# Designing a minibinder against a JAB domain-containing protein

The site on this JAB domain-containing protein posed a problem of mixed chemistry. Leucines, an isoleucine and a proline lay among charged side chains and accessible backbone groups, spread over helices and loops. A binder had to cover nonpolar surface while accommodating the polar groups beside it.

Target sequence: MFQIEGKVEASLIMLMKDALPNEVGGIIVREREVHVLHNHSEHPHDEFLFYLSELKTAVLHYQVPLDRINEDVILWHTHPAGLIGPSRKDMQNRTPLKHHLVLTHVDGNLVPTWY

Starting design, a 94-residue minibinder: NEEEDERLQEKYRQVKEGIEKMKEALENEPFRAHIRVPVDPLDEDDQEFLKFLAKLFLDQIMEENEEKIRHVYAEVDKRLGTLYIEIESAEEEQ

In silico complex, binder last:
């Protein structure tokens, strides 16, 4: 069971604050490496959309074996406006990756919701 | 770039839609279905990534249909320049 803490948590908070008011996201690899995927949405305040080619490049860069993907890779993004949990659009855009994480900004902290 | 992503998105859509159609055909017996998705024979990174995504979809289908599916398979056929994807139902299903 992975919990967001330590250096990973600090990185996610920093990335969220640096992107305000926009959503930011990417992958977390092996519970240690936080990798940002560019948000290509035309509505980045309340939507995170990434290029599949950039996800491809990230997965290959970290050399994630296929049989480890559901254990090693978490797709994350932030909700800086405070929506707890995934939006309808997040559910529509859900990928075949097993682990999806949305991080809601509440009073300077991140509230994780797995979906 | 944007053009490259659009081509990858199209191939991903073909994989996803093909697998979904094969999943819908699980009601037929006996059932063995396959699709072939064209891939660039010179772009091994695209080949491996598309195969990777296909295997994730197939793993989901196996988890959701453990009693109905015997075998799933995905591999790049470099001779034909295709990603080959197959689902085979269990003979024991009625």
């Amino acid at each position: 069971m992975f919990q967001i803490e330590g250096k990973v948590e600090a990185s996610l908070i920093m990335l969220m604050k640096d992107a305000l008011p926009n959503e930011v996201g990417g992958i977390i690899v092996r519970e240690r490496e936080v990798h940002v995927l560019h948000n290509h949405s035309e509505h980045p305040h309340d939507e995170f959309l990434f290029y599949l080619s950039e996800l491809k490049t990230a997965v290959l860069h970290y050399q994630v074996p296929l049989d480890r993907i559901n254990e090693d890779v978490i797709l994350w993004h932030t909700h800086p406006a405070g929506l707890i949990g995934p939006s309808r659009k997040d559910m529509q855009n859900r990928t075949p990756l097993k682990h999806h994480l949305v991080l809601t900004h509440v009073d300077g902290n991140l509230v994780p919701t797995w979906y | 770039n944007e053009e490259e992503d659009e081509r990858l998105q199209e191939k991903y859509r073909q994989v996803k839609e093909g697998i979904e159609k094969m999943k819908e055909a699980l009601e037929n017996e006996p059932f063995r279905a396959h699709i072939r998705v064209p891939v660039d024979p010179l772009d091994e990174d695209d080949q491996e990534f598309l195969k990777f995504l296909a295997k994730l979809f197939l793993d989901q289908i196996m988890e959701e249909n453990e009693e109905k599916i015997r075998h799933v398979y995905a591999e790049v056929d470099k001779r034909l320049g295709t990603l080959y994807i197959e689902i085979e139902s269990a003979e024991e299903e009625q």

Every structure and outcome here was a computational prediction, and none was measured in a laboratory.

In the starting model, the binder's first helix lay against target Tyr51, Leu52 and Ser53 and reached Pro96. Its second helix covered target Leu55, Lys56, Leu60, Leu66 and Ile69, along with the loop bearing Pro96 and Leu97. Each candidate carried a single edit to the working design, meaning the best design up to that point, and was compared with it.

## F52Q

Binder Phe52, in the second helix, rested against target Leu66 and Ile69 before it was changed to glutamine. The predicted change in binding was a large increase, and F52Q was carried forward in the working design.

Gln52 stayed against target Leu66 and formed a hydrogen bond to its backbone. Nearby, binder Leu53 gained contact with target Pro96, and binder Leu56 with target Asn70. The amide probably satisfied a backbone group that a phenyl ring could only cover, and removing the ring may have let the helix settle closer.

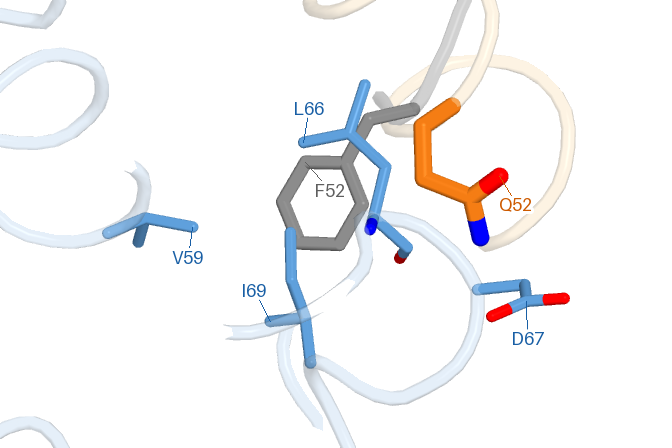
F52Q, with the old side chain in gray, the new one in orange, and target Val59, Leu66, Asp67 and Ile69 in blue. These views use one predicted model apiece and draw its polar contacts as dashes; a bond that most other predictions lack is treated as absent in the text.

## L8N

Binder Leu8, in the first helix, lay against target Leu52 and Ser53. Introduced into the working design, L8N produced a large loss in predicted binding.

Asn8 reached only Ser53, and binder Asp5 lost its hydrogen bonds to the target backbone while coming close to the like charge of target Glu54. A short polar side chain was probably a poor cover for Leu52, and the disturbance seemed to spread along the helix.

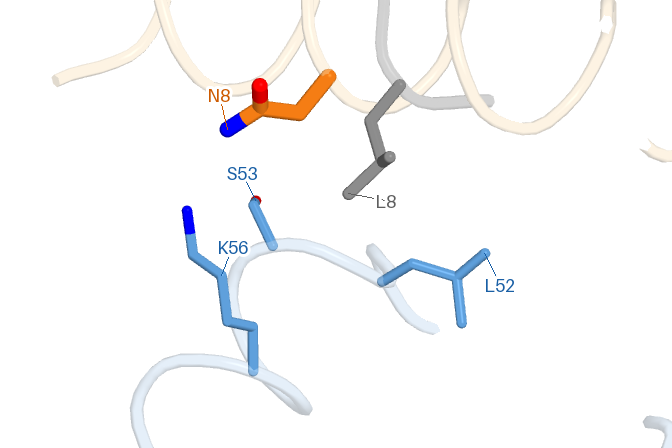
L8N beside target Leu52, Ser53 and Lys56.

## Q9L

Gln9, also in the binder's first helix, touched target Leu52 and was replaced with leucine. Modelling Q9L suggested essentially unchanged binding, and the working design kept glutamine.

Leu9 only grazed Leu52. Added hydrophobicity apparently brought little when the side chain was not placed to bury it.

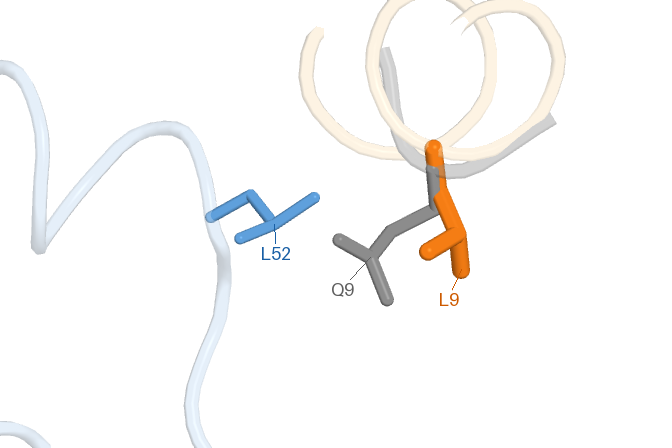
Q9L beside target Leu52.

## Y12F

Binder Tyr12 spanned target Leu52 and Pro96 from the first helix, and Y12F removed its hydroxyl. The candidate behaved as a weaker binder in the prediction.

Phe12 still met both residues, but binder Leu53 and Phe57 lost contact with target Pro96, and binder Asp5 lost its hydrogen bond to the target Ser53 side chain. The hydroxyl had shown no hydrogen bond to the target, so its role was unclear, though it may have helped position the helices.

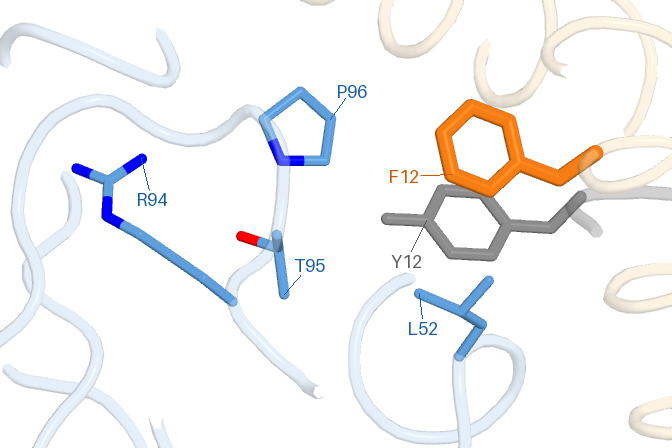
Y12F among target Leu52, Arg94, Thr95 and Pro96.

## L8I

Binder Leu8, which contacted target Leu52 and Ser53, was exchanged for its isomer isoleucine. For this candidate, the interface was predicted to bind worse.

Ile8 made only faint contact with either residue. Binder Asp5 lost its hydrogen bond to the target Leu52 backbone, and binder Leu56 parted from target Leu97. Shape appeared to matter as well as hydrophobicity, since isoleucine branches nearer the backbone and carries less bulk at its tip.

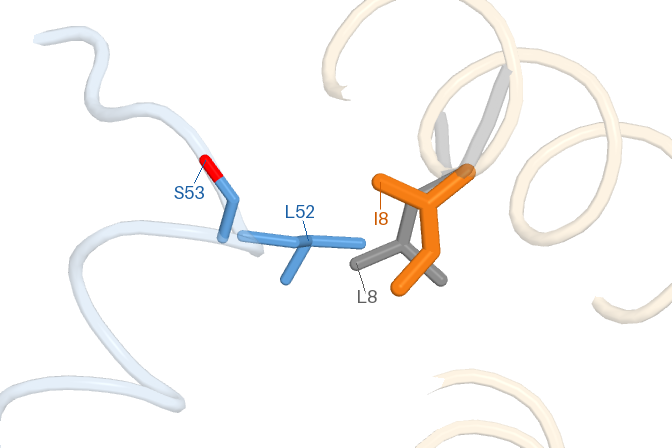
L8I next to target Leu52 and Ser53.

## F57Y

Phe57, in the binder's second helix, sat against target Pro96. With F57Y introduced, the predicted affinity fell.

Tyr57 scarcely reached the proline. Aromatic faces often pair well with proline rings, and accommodating the added hydroxyl may have drawn this ring out of position.

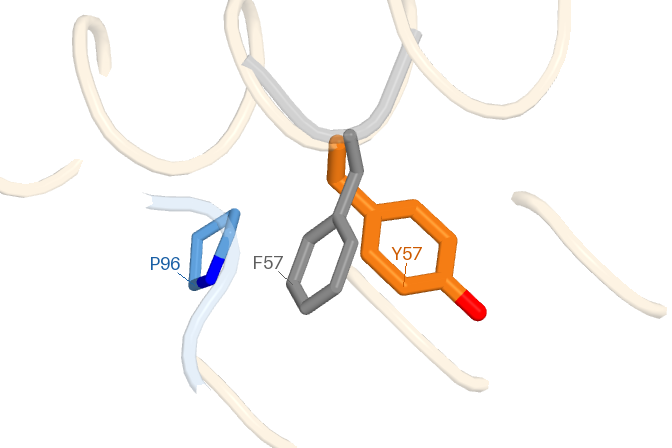
F57Y next to target Pro96.

## F49K

Binder Phe49, in the second helix, nestled among target Leu55, Lys56 and Leu66 before it was changed to lysine. The computed change in binding was a large decrease.

The binder could no longer be placed reliably on the target, so no new contacts could be read. The edit presumably stripped nonpolar cover from the leucines while bringing a positive charge toward Lys56.

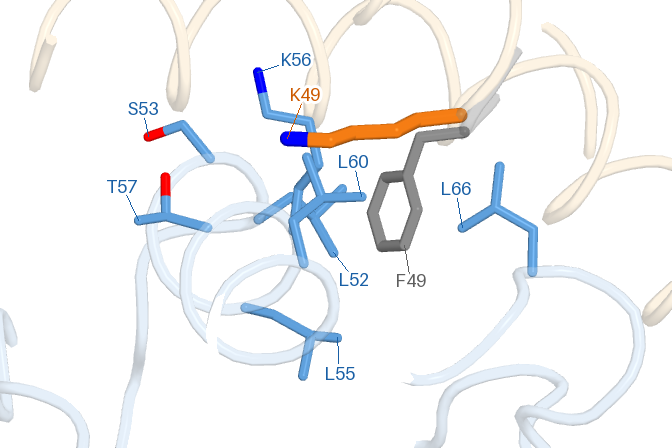
F49K laid onto the working design's pose, with target residues including Leu55, Lys56, Leu60 and Leu66.

## Y12D

Aspartate replaced binder Tyr12, whose ring had joined target Leu52 and Pro96. In the working design, this edit produced a large loss in modelled binding.

Asp12 touched only Leu52. The second helix also loosened from the target loop: binder Leu53 left Pro96, binder Leu56 left Leu97, and binder Gln60 lost a hydrogen bond to the Pro96 backbone. A short, charged residue probably could not bridge the nonpolar surfaces, consistent with the milder cost of phenylalanine.

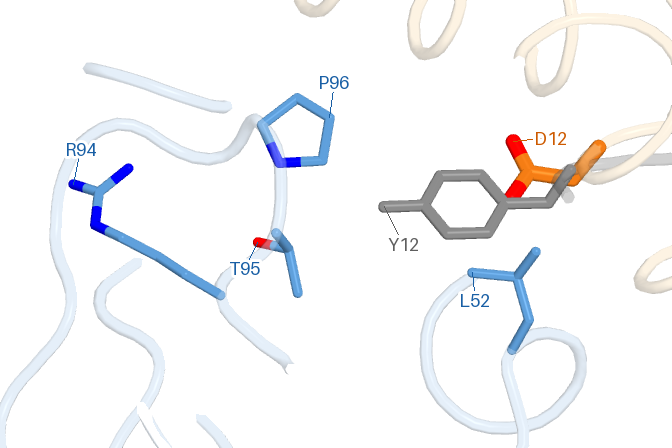
Y12D among target Leu52, Arg94, Thr95 and Pro96.

## Q9W

Binder Gln9, in contact with target Leu52, was enlarged to tryptophan. The prediction suggested much poorer binding.

Trp9 kept that contact, and binder Phe49 also reached target Leu52, but binder Phe57 and Gln60 lost their hold on target Pro96. The bulky indole may have tilted the binder away from the proline loop.

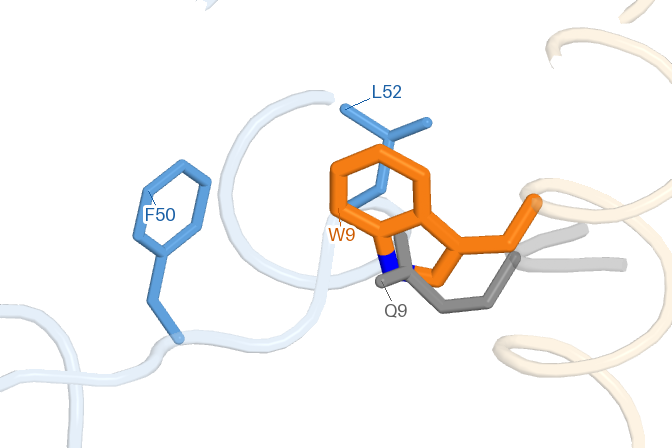
Q9W with target Phe50 and Leu52.

## Q52V

Binder Gln52, which lay against target Leu66 and hydrogen-bonded to its backbone, was changed to valine. The candidate was modelled as a poorer binder than the working design.

Val52 retained the nonpolar contact but had no side-chain group for the hydrogen bond, and a new contact between binder Phe49 and target Leu52 did not compensate. With both phenylalanine and valine trailing glutamine, the backbone hydrogen bond was a likely source of its advantage.

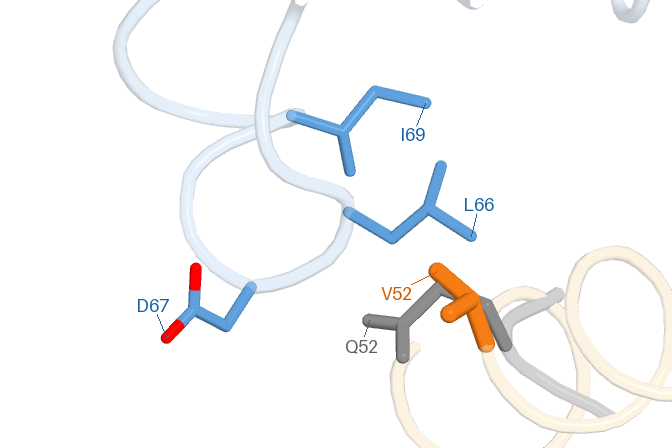
Q52V with target Leu66, Asp67 and Ile69.

## F57A

F57A cut binder Phe57, a partner of target Pro96, back to a methyl group. The resulting interface was computed to bind less well.

Ala57 made only marginal contact with the proline, while binder Phe49 gained contact with target Leu52. Alanine and tyrosine both weakened the same contact, which suggested that the fit of the plain phenyl ring was what counted.

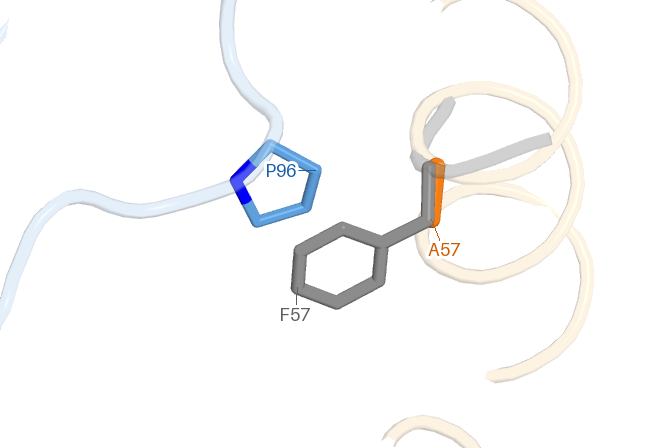
F57A beside target Pro96.

## F49D

Aspartate took the place of binder Phe49 among target Leu55, Lys56 and Leu66. With this edit introduced, the expected affinity fell sharply.

As with lysine, the model gave no dependable arrangement of the complex. A charge complementary to target Lys56 was no remedy, so the shared cause was probably the exchange of a large nonpolar ring for a charged group that is costly to bury.

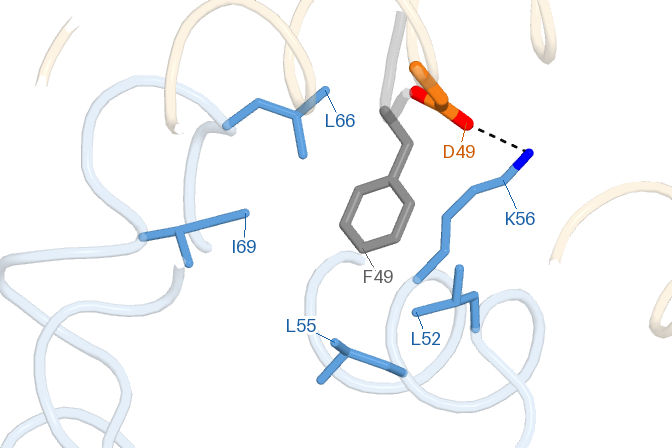
F49D with target Leu52, Leu55, Lys56, Leu66 and Ile69.

## Q9T

Binder Gln9, which touched target Leu52, was shortened to threonine. The predicted change in binding was negligible, and the edit was not carried forward.

Thr9 hydrogen-bonded to the target Leu52 backbone, and binder Glu6 met target Tyr51. However, binder Asp5 lost its backbone hydrogen bonds and approached target Glu54, while binder Leu56 left target Leu97. The gains and losses seemed to cancel.

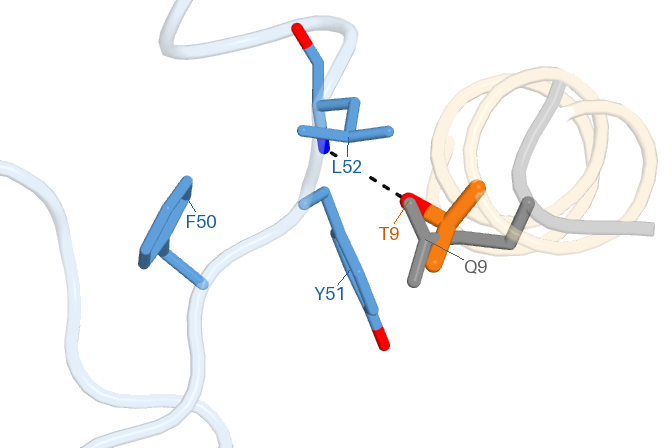
Q9T alongside target Phe50, Tyr51 and Leu52.

## K16R

Lys16, in the binder's first helix, donated a hydrogen bond to the backbone of target Gln92. Placed in the working design, K16R produced no net change in predicted binding, so lysine stayed.

Arg16 had no persistent contact with the target. The lost hydrogen bond probably contributed little, as is common at the rim of an interface, where water competes.

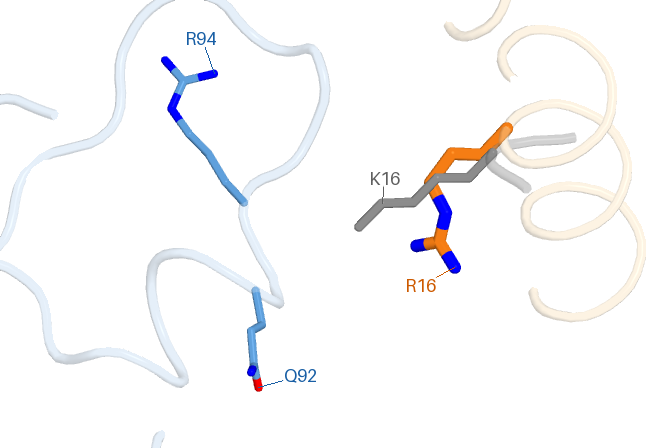
K16R near target Gln92 and Arg94.

## L8W

Tryptophan replaced binder Leu8 against target Leu52 and Ser53. Modelling pointed to far poorer binding.

Trp8 held on to Leu52 but not Ser53, and binder Asp5 also fitted less closely against that serine. The indole was probably too large for the space. Leucine had now outperformed a polar, a differently branched and a bulkier replacement.

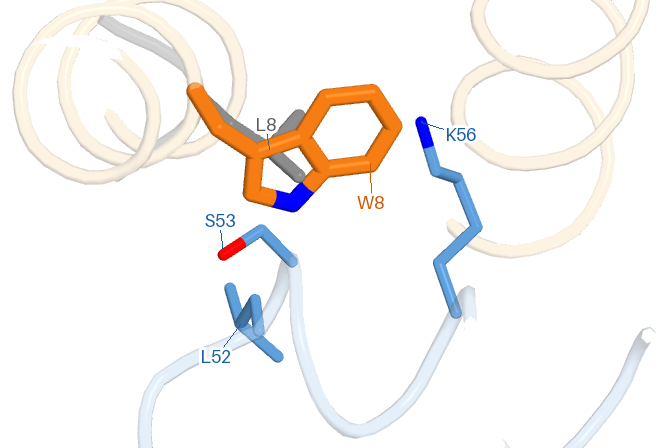
L8W beside target Leu52, Ser53 and Lys56.

## E48W

Glu48, in the binder's second helix, only brushed target Leu66 before it was changed to tryptophan. In the prediction, the candidate behaved as a severely compromised binder.

Trp48 lay against target Leu60 and Leu66, but binder Gln52 lost its hydrogen bond to the Leu66 backbone, and binder Leu56 lost contact with target Leu97. The new nonpolar contact apparently displaced interactions worth more than it supplied.

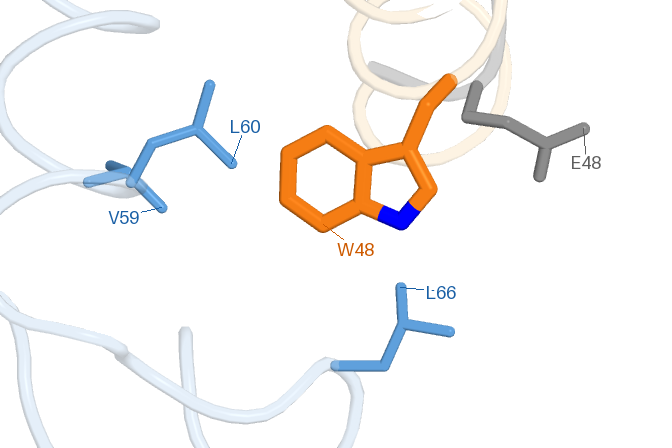
E48W with target Val59, Leu60 and Leu66.

## D46W

Binder Asp46, in the second helix, lay against target Lys56 and formed a salt bridge with it. For the D46W candidate, the modelled interface bound worse.

Trp46 hardly met the lysine. Binder Tyr12 also lost contact with target Leu52, and binder Phe57 with target Pro96. Loss of the charge pair was a likely cause, although the added bulk may have contributed.

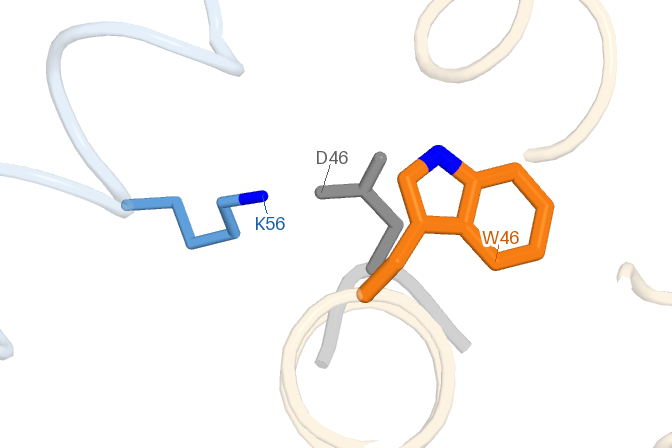
D46W next to target Lys56.

## D5N

Binder Asp5, early in the first helix, contacted target Tyr51 and Ser53 and hydrogen-bonded to the backbone of target Leu52 and Ser53, as well as to the serine side chain. With D5N introduced, the predicted affinity rose, and the edit joined the working design.

Asn5 kept all of these interactions except the hydrogen bond to the serine side chain, so its contacts alone did not explain the gain. A neutral amide may have been cheaper to bury, and it may have eased repulsion from target Glu54, which Asp5 had approached in the L8N and Q9T candidates.

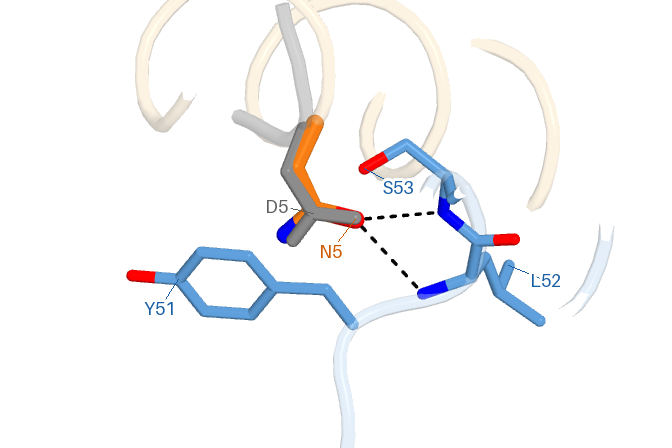
D5N alongside target Tyr51, Leu52 and Ser53.

## The design with F52Q and D5N

The best design overall carried F52Q and D5N. Its interface was modelled with confidence, and its predicted binding was far better than that of the starting design.

Final sequence: NEEENERLQEKYRQVKEGIEKMKEALENEPFRAHIRVPVDPLDEDDQEFLKQLAKLFLDQIMEENEEKIRHVYAEVDKRLGTLYIEIESAEEEQ

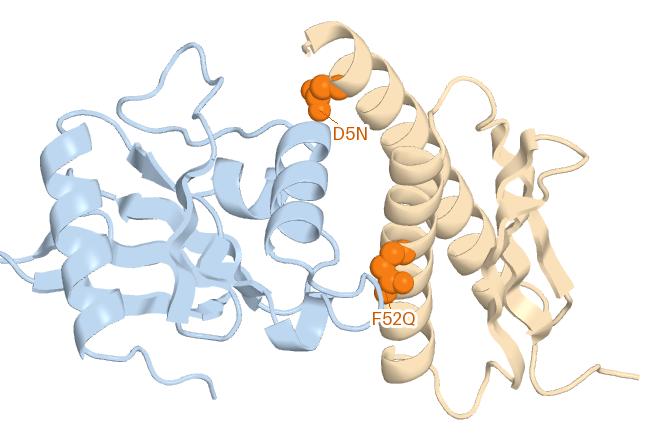
The final complex, with the target in pale blue, the binder in pale orange, and the side chains changed by F52Q and D5N as orange spheres.

## What this target wanted from a binder

The predictions favored a closely fitted nonpolar center. On the binder, this meant phenylalanine at position 49 against target Leu55 and Lys56, leucine at 8 against target Leu52 and Ser53, tyrosine at 12 between target Leu52 and Pro96, and phenylalanine at 57 against Pro96. Binder Leu53, Leu56 and Gln60 also engaged the proline loop, but were never edited.

Around that center, the predictions favored neutral amides facing the target backbone: glutamine at binder position 52 for target Leu66, and asparagine at binder position 5 for target Leu52 and Ser53. Aspartate at binder position 46 suited target Lys56, though it was compared only with tryptophan. Binder position 9 tolerated leucine or threonine, and position 16 tolerated arginine, without gain.

The changes to avoid, by these predictions, were a charge of either sign at binder position 49, a short polar residue at 8 or 12, and tryptophan at 8, 9, 46 or 48. Even conservative edits at 8, 12 and 57 lowered predicted binding. Many losses reached beyond the edited residue, so a new contact had to be weighed against any disturbance to the backbone hydrogen bonds and the hold on target Pro96 and Leu97.